A nanobody against a wheat rhodanese domain-containing protein

We start with a nanobody modelled against a rhodanese domain-containing protein from Triticum aestivum. Its CDR loops and part of its framework lie along a helix near the target's C-terminus.

Target sequence: MASAGKEEQVSATPTVDAGQARALLSSGGGGHAYLDVRLPVDFDKDHAAGAVNVPYYLAVTPQGKEKNPKFLEEVGARYGKEQHLVVACRTGVRSKLATADLVNAGYKNARSLQGGYVAFLQSAAADQQPAPQ

Starting nanobody: EVQLVESGGGVVQPGGSLRLSCAASGSISSMLMMAWYRQAPGKQRELVALILKSGGILSADSVKGRFTISRVNAKDTVYLQMNSLRPEDTALYYCYMIDQSGRDYKTYWGQGTLVTVSS

In silico complex, binder last:
Amino acid sequence: MASAGKEEQVSATPTVDAGQARALLSSGGGGHAYLDVRLPVDFDKDHAAGAVNVPYYLAVTPQGKEKNPKFLEEVGARYGKEQHLVVACRTGVRSKLATADLVNAGYKNARSLQGGYVAFLQSAAADQQPAPQ
Amino acid sequence: EVQLVESGGGVVQPGGSLRLSCAASGSISSMLMMAWYRQAPGKQRELVALILKSGGILSADSVKGRFTISRVNAKDTVYLQMNSLRPEDTALYYCYMIDQSGRDYKTYWGQGTLVTVSS
Repeated sequence: MASAGKEEQVSATPTVDAGQARALLSSGGGGHAYLDVRLPVDFDKDHAAGAVNVPYYLAVTPQGKEKNPKFLEEVGARYGKEQHLVVACRTGVRSKLATADLVNAGYKNARSLQGGYVAFLQSAAADQQPAPQ
Repeated sequence: EVQLVESGGGVVQPGGSLRLSCAASGSISSMLMMAWYRQAPGKQRELVALILKSGGILSADSVKGRFTISRVNAKDTVYLQMNSLRPEDTALYYCYMIDQSGRDYKTYWGQGTLVTVSS
């Protein structure tokens, strides 16, 4: 019997960089949606244009995190499995977990936003020069 | 439509402090993010520190513990308190803000204020 010891090469969670995400989500891009997985209280303060909020955690405190048990159900209420999703949190850590859950549930076009909402906002700065006086 | 004017740069010895100000010609309370970037001669422009509309702050590792970004919305002004300055902090410092405009974003840059740290 061959020792097929490498049965589980865990694939990295699919990602997209912030500049590419901005281009895909622009008004002419069509077909891509920004799925914001932050807490509703943070989403309500500010978010990317056109973003839809489905929180991955219901609470995040120094003592722990309370996962949203309806995360997949709530995403499914908004999107079909073929939807191209840019999945984002503040800095990209939570959205990698959320993206892994989505991909395992059949959302094969979900990708985690590298650097999260912060990188998304910074990406506009990369192509701009300081304004002249 | 919003203009940003930085001030507070100058020449300072290593270990010294400076406070940079970025005065906006309009309200900053709706800005999604306000930030300080810097560019040293021959180097790429880099983030120094940012503050989100929500109040979240992020700083570059090279300045953590030494530089603090803050804002006073009532004055439409963003600040960078720079302590324990080092020669490698020498750069032109730019204020940056980004706001929502419909489905797009508007970005604003100041002209920069020069910080020179020289022994």

All structures and binding changes here are computed, not measured at the bench. Numbering runs sequentially along each chain and follows no antibody scheme.

On that helix, target Leu121 meets the nanobody's Leu32, Met33 and Ile98, and target Val118 meets Leu52 of CDR2. CDR2 also reaches a charged patch, target Lys45, Asp46 and Arg90, while framework Tyr94 and Trp109 rest against target Pro130. We compare each nanobody mutant with the reference, meaning the best design so far.

1. Predicted binding after Leu50→His + Tyr105→Glu is sharply reduced. In the reference, Leu50 of CDR2 lies against target Gln122, while Tyr105 of CDR3 touches target Phe120 and hydrogen-bonds to the backbone of target Ala49. The mutant cannot be placed reliably. Lost hydrophobic packing is a plausible cause, though we cannot say at which position.

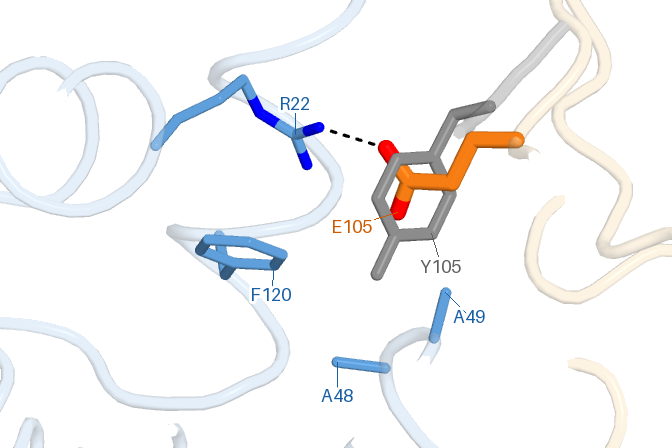
Tyr105→Glu near target Ala49 and Phe120, with the old side chain gray, the new one orange and target residues blue. These views use one predicted model apiece and draw its polar contacts as dashes; a bond that most other predictions lack is treated as absent in the text.

2. The Leu52→Trp + Tyr105→Trp mutant, built from the same reference, is predicted to be a much weaker binder. The original side chains sit against target Val118 and Phe120, respectively. Either bulky indole might crowd its site, but we have no dependable pose to inspect.

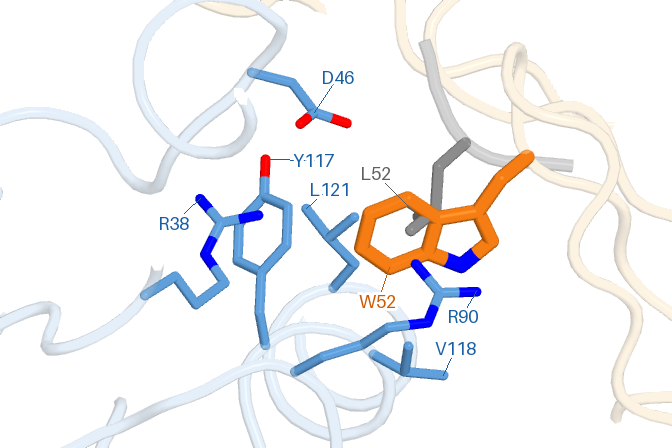
Leu52→Trp with target Tyr117, Val118 and Leu121.

3. By the prediction, Leu32→Pro lowers affinity. This CDR1 position still touches target Leu121, and nanobody Leu50 gains contact with target Val118, but Tyr96 of CDR3 loses its hydrogen bond to the target's Leu121 backbone. Proline's constrained backbone may shift how the loops sit.

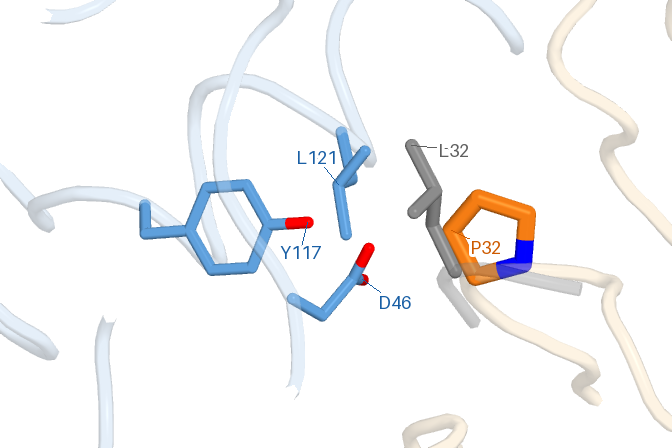
Leu32→Pro with target Asp46, Tyr117 and Leu121.

4. After Leu52→Lys, computed binding falls steeply. The leucine lay against target Val118, and with lysine no convincing complex emerges. Since this mutation stands alone, we can infer that a flexible, charged side chain is poorly suited to this hydrophobic spot.

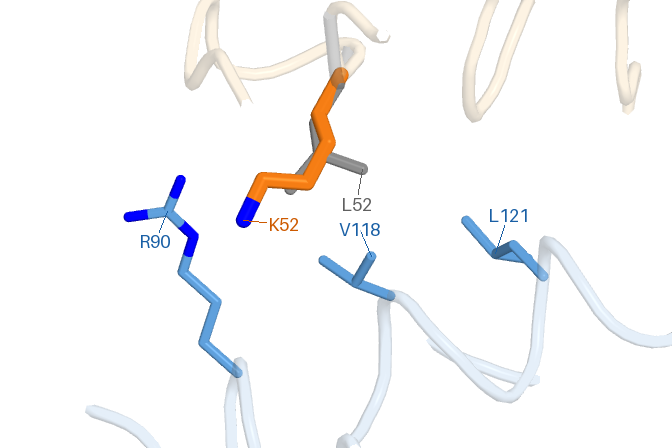
Leu52→Lys laid onto the reference pose, near target Arg90, Val118 and Leu121.

5. Built from the reference, Leu52→Ile + Ser54→Thr is expected to bind far more weakly. These CDR2 positions originally meet target Val118 and Lys45, and the mutant's placement is uncertain. Both mutations add a branch next to the backbone, which the loop may struggle to accommodate at one site or both.

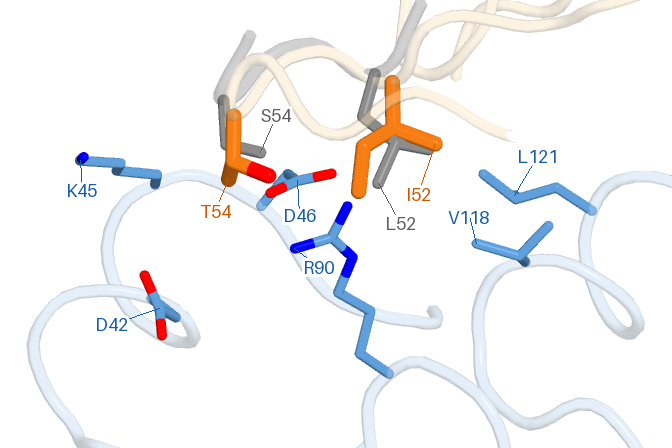
Leu52→Ile + Ser54→Thr with target Lys45, Asp46 and Val118.

6. In the model, Leu58→Val + Tyr105→Phe boosts affinity, and this becomes the reference. Val58 in CDR2 settles against target Val118, which leucine only grazed. Lacking the hydroxyl, Phe105 gives up the hydrogen bond to target Ala49 and nestles among target Arg22, Phe120, Leu121 and Ala124. That largely nonpolar niche may outweigh losses elsewhere, including nanobody Leu52's contact with target Val118, but the mutations are not tested apart.

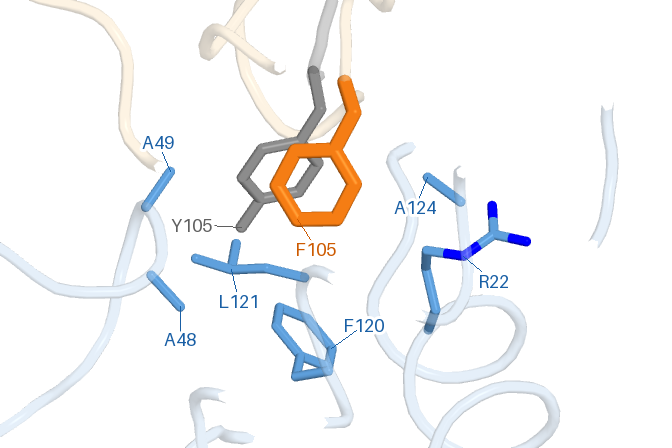
Tyr105→Phe with target Arg22, Ala49, Phe120, Leu121 and Ala124.

7. Predicted binding after Lys53→Arg + Val58→Tyr is reduced. In CDR2, Arg53 turns simple contact with target Asp46 into a salt bridge, and Tyr58 keeps target Val118 while adding packing and a hydrogen bond with target Arg90. These apparent gains do not explain the decline.

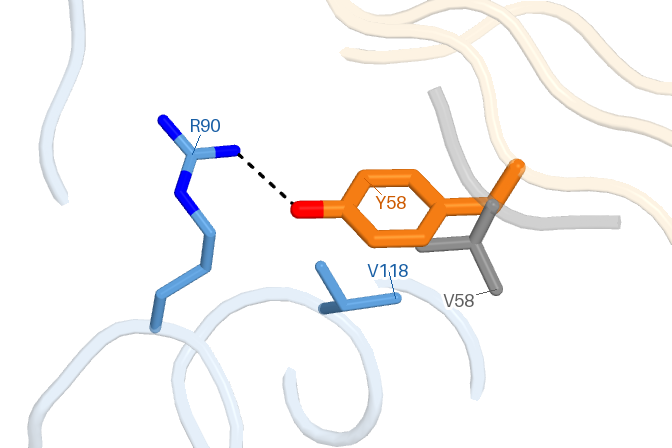
Val58→Tyr with target Arg90 and Val118.

8. The Arg103→Ile mutant is modelled as a weaker binder than the reference. This CDR3 arginine only skims target Leu25, Ser26, Ser27 and Ala49, whereas isoleucine rests on target Ser26. The contacts give no clear reason, though a long hydrogen-bond donor may suit this polar edge better.

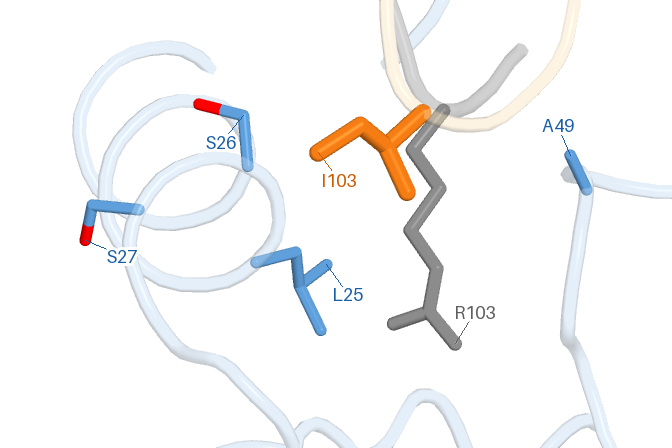
Arg103→Ile with target Leu25, Ser26 and Ser27.

9. By the prediction, Val58→Ser raises affinity, so we carry it forward. Serine gives up valine's contact with target Val118 and finds no lasting partner. Over in CDR3, however, Arg103 now touches target Ser26 and hydrogen-bonds to the backbone of target His32. The benefit may be indirect, and packing at position 58 appears dispensable.

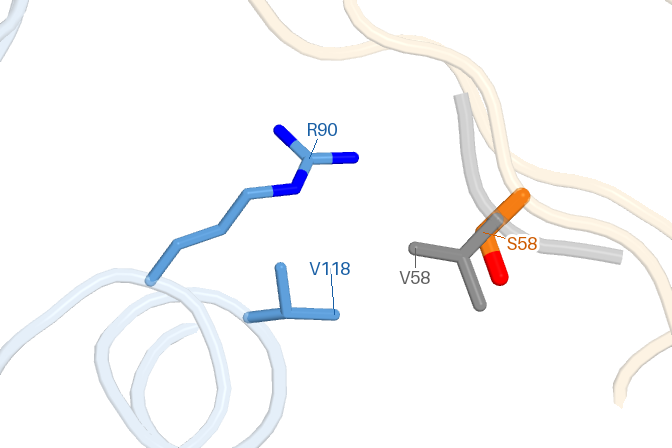
Val58→Ser with target Arg90 and Val118.

10. After Leu32→Asn + Asp104→Pro, expected binding is greatly reduced. In the reference, Leu32 lies against target Leu121, and Asp104 of CDR3 hydrogen-bonds to the side chain and backbone of target Ser27. No trustworthy pose remains. Asparagine brings polarity to a hydrophobic contact, and proline cannot bond as aspartate does, so either could be responsible.

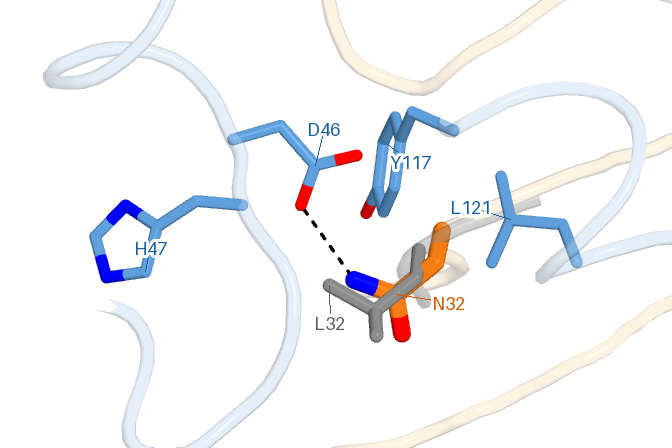
Leu32→Asn with target Tyr117 and Leu121.

11. Made from the reference, Arg103→Leu + Phe105→Val is predicted to be much the weaker binder. Nanobody Arg103 had bonded to the target backbone at Leu25 and His32, while Phe105 filled its niche beside target Phe120. The mutant has no reliable placement. Leucine's side chain offers no hydrogen bonds, and valine is probably too short to replace the ring.

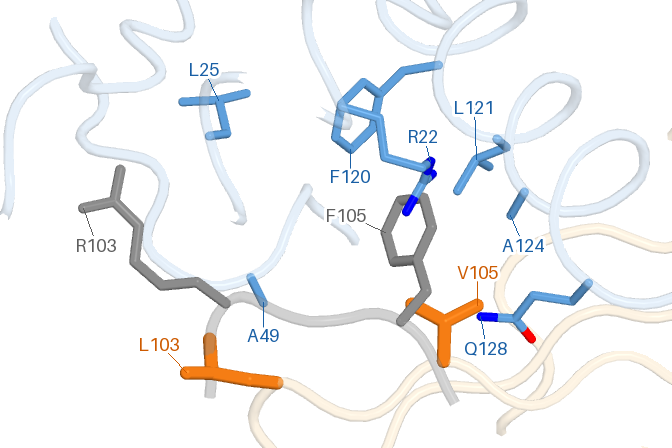
Arg103→Leu + Phe105→Val with target Arg22, Leu25 and Phe120.

12. In the model, Ile57→Glu + Phe105→Leu lowers affinity. Position 57 of CDR2 only brushes target Arg90, before and after. Leu105 keeps target Arg22, Leu121 and Ala124 but loses Phe120, and nanobody Arg103 lets go of target Ser26 and His32. Aromatic packing may matter here, although the glutamate could also contribute.

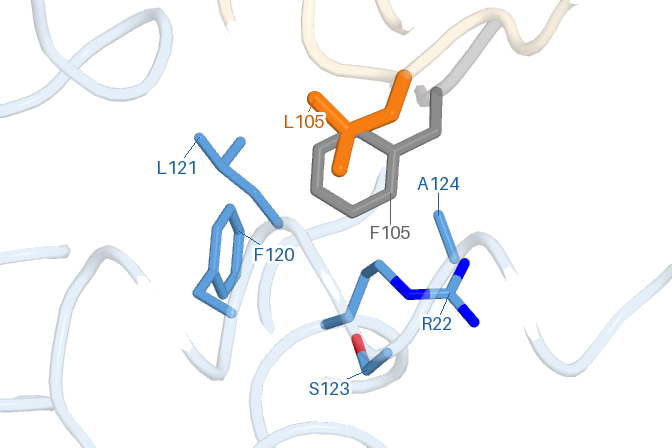
Phe105→Leu with target Arg22, Phe120, Leu121 and Ala124.

13. Computed binding after Ser54→Asn + Gly56→Gln drops sharply. In CDR2, Asn54 stays against target Lys45, and Gln56 packs and hydrogen-bonds with target Arg90, which glycine hardly reached. In CDR3, though, Gln100 and Arg103 lose hydrogen bonds to the target backbone at Ala49 and Leu25, respectively. A local gain may come at the expense of another loop.

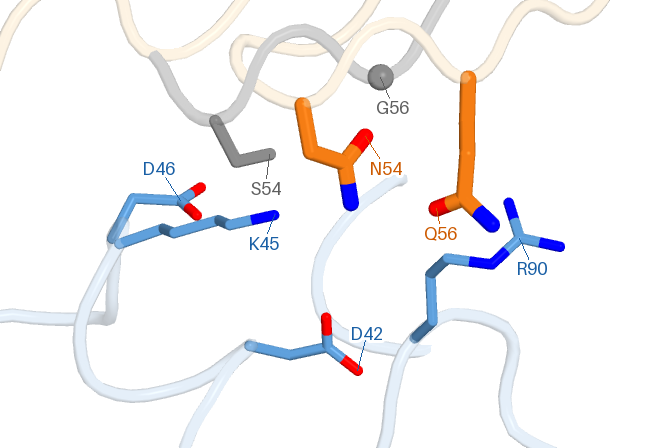
Ser54→Asn + Gly56→Gln with target Lys45, Asp46 and Arg90.

14. The Phe105→Tyr + Thr107→Val mutant is expected to bind far more weakly than the reference. Tyr105 returns to its hydrogen bond with target Ala49, keeping target Phe120 but leaving Arg22, Leu121 and Ala124. Val107 of CDR3 sits more snugly than threonine against target Ala124 and Gln128. Nanobody Gln100 loses its own bond to target Ala49, suggesting that the hydroxyl competes with it while drawing the ring out of its niche, though valine's share is unknown.

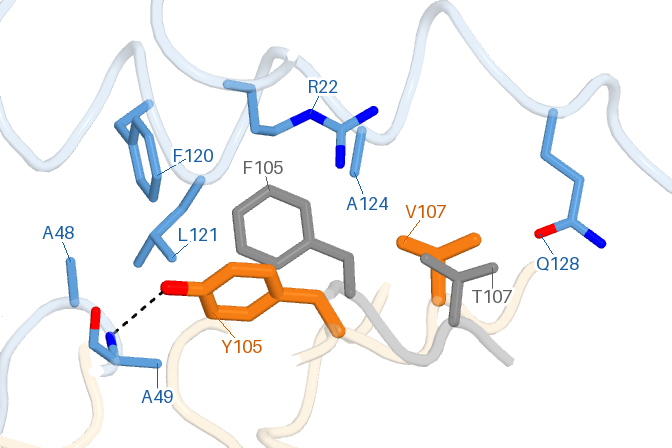
Phe105→Tyr + Thr107→Val with target Ala49, Phe120, Ala124 and Gln128.

15. By the prediction, Ser54→Gly + Gly56→Tyr boosts affinity, giving us a new reference. Gly54 trades contact with target Lys45 for a hydrogen bond from its backbone to target Asp46. Tyr56 lies against target Arg90 and Val118, where glycine offered almost nothing. Nanobody Leu52 gains target Tyr117, although Arg103 loses its bond to target His32. Glycine's flexibility and tyrosine's broad face may work together.

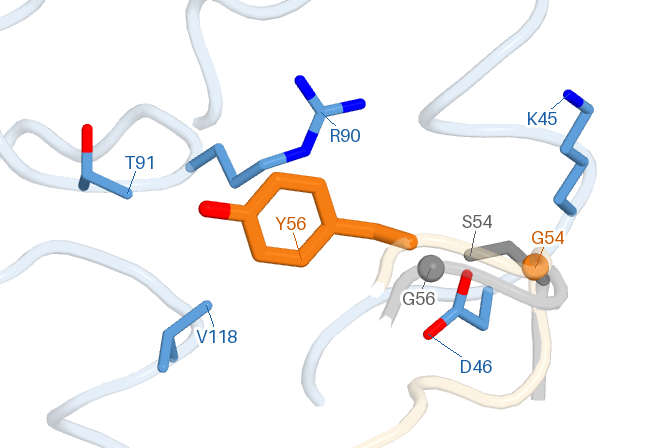
Ser54→Gly + Gly56→Tyr with target Lys45, Asp46, Arg90 and Val118.

16. After Gln100→Leu, predicted binding is much reduced. Leucine still touches target Ala49 but cannot make glutamine's hydrogen bond to its backbone. Nearby, nanobody Arg103 loses target Ser26 and Asp104 loses its bond to the target's Ser27 backbone, while Leu50 of CDR2 parts from target Gln122. The amide seems to anchor CDR3.

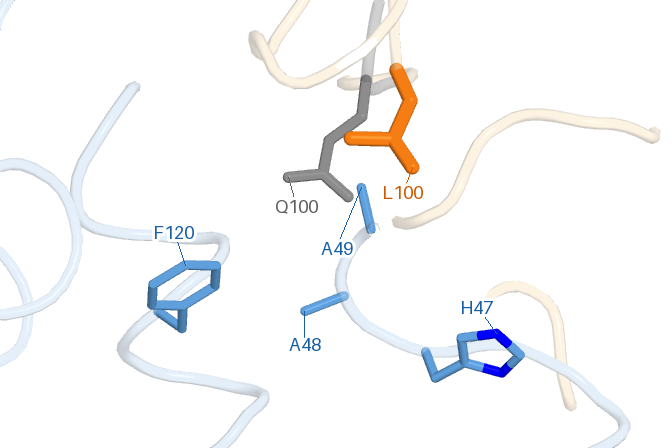
Gln100→Leu with target His47, Ala48, Ala49 and Phe120.

The best design overall is mutant 15, which carries Ser54→Gly + Gly56→Tyr + Leu58→Ser + Tyr105→Phe and is predicted to bind far better than the start, in a confidently modelled pose.

Final nanobody: EVQLVESGGGVVQPGGSLRLSCAASGSISSMLMMAWYRQAPGKQRELVALILKGGYISSADSVKGRFTISRVNAKDTVYLQMNSLRPEDTALYYCYMIDQSGRDFKTYWGQGTLVTVSS

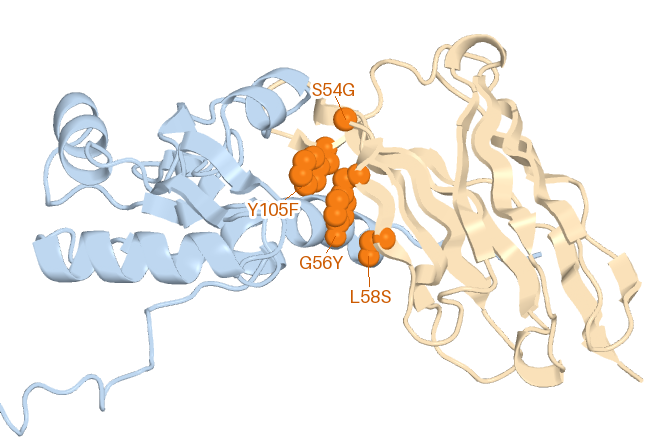
The whole final complex, with the target pale blue, the nanobody pale orange and side chains that differ from the start as orange spheres.

So what does this target want? The predictions favor hydrophobic cover for its helix: nanobody Leu32, Met33 and Ile98 around target Leu121, Leu52 by target Tyr117, and phenylalanine at 105 beside target Phe120, with framework aromatics against target Pro130. Alongside, they favor polar CDR3 side chains that bond to the target's backbone, namely Gln100, Arg103 and Asp104. In CDR2 they favor glycine at 54 paired with tyrosine at 56, and a small polar serine at 58.

On the evidence of single mutations, they disfavor proline at nanobody position 32, lysine at 52, and aliphatic replacements at 100 and 103. Departures from phenylalanine at 105 also fare poorly, though always alongside a second mutation. And they caution against trusting a new salt bridge or hydrogen bond to target Asp46 or Arg90 without checking how the whole interface responds.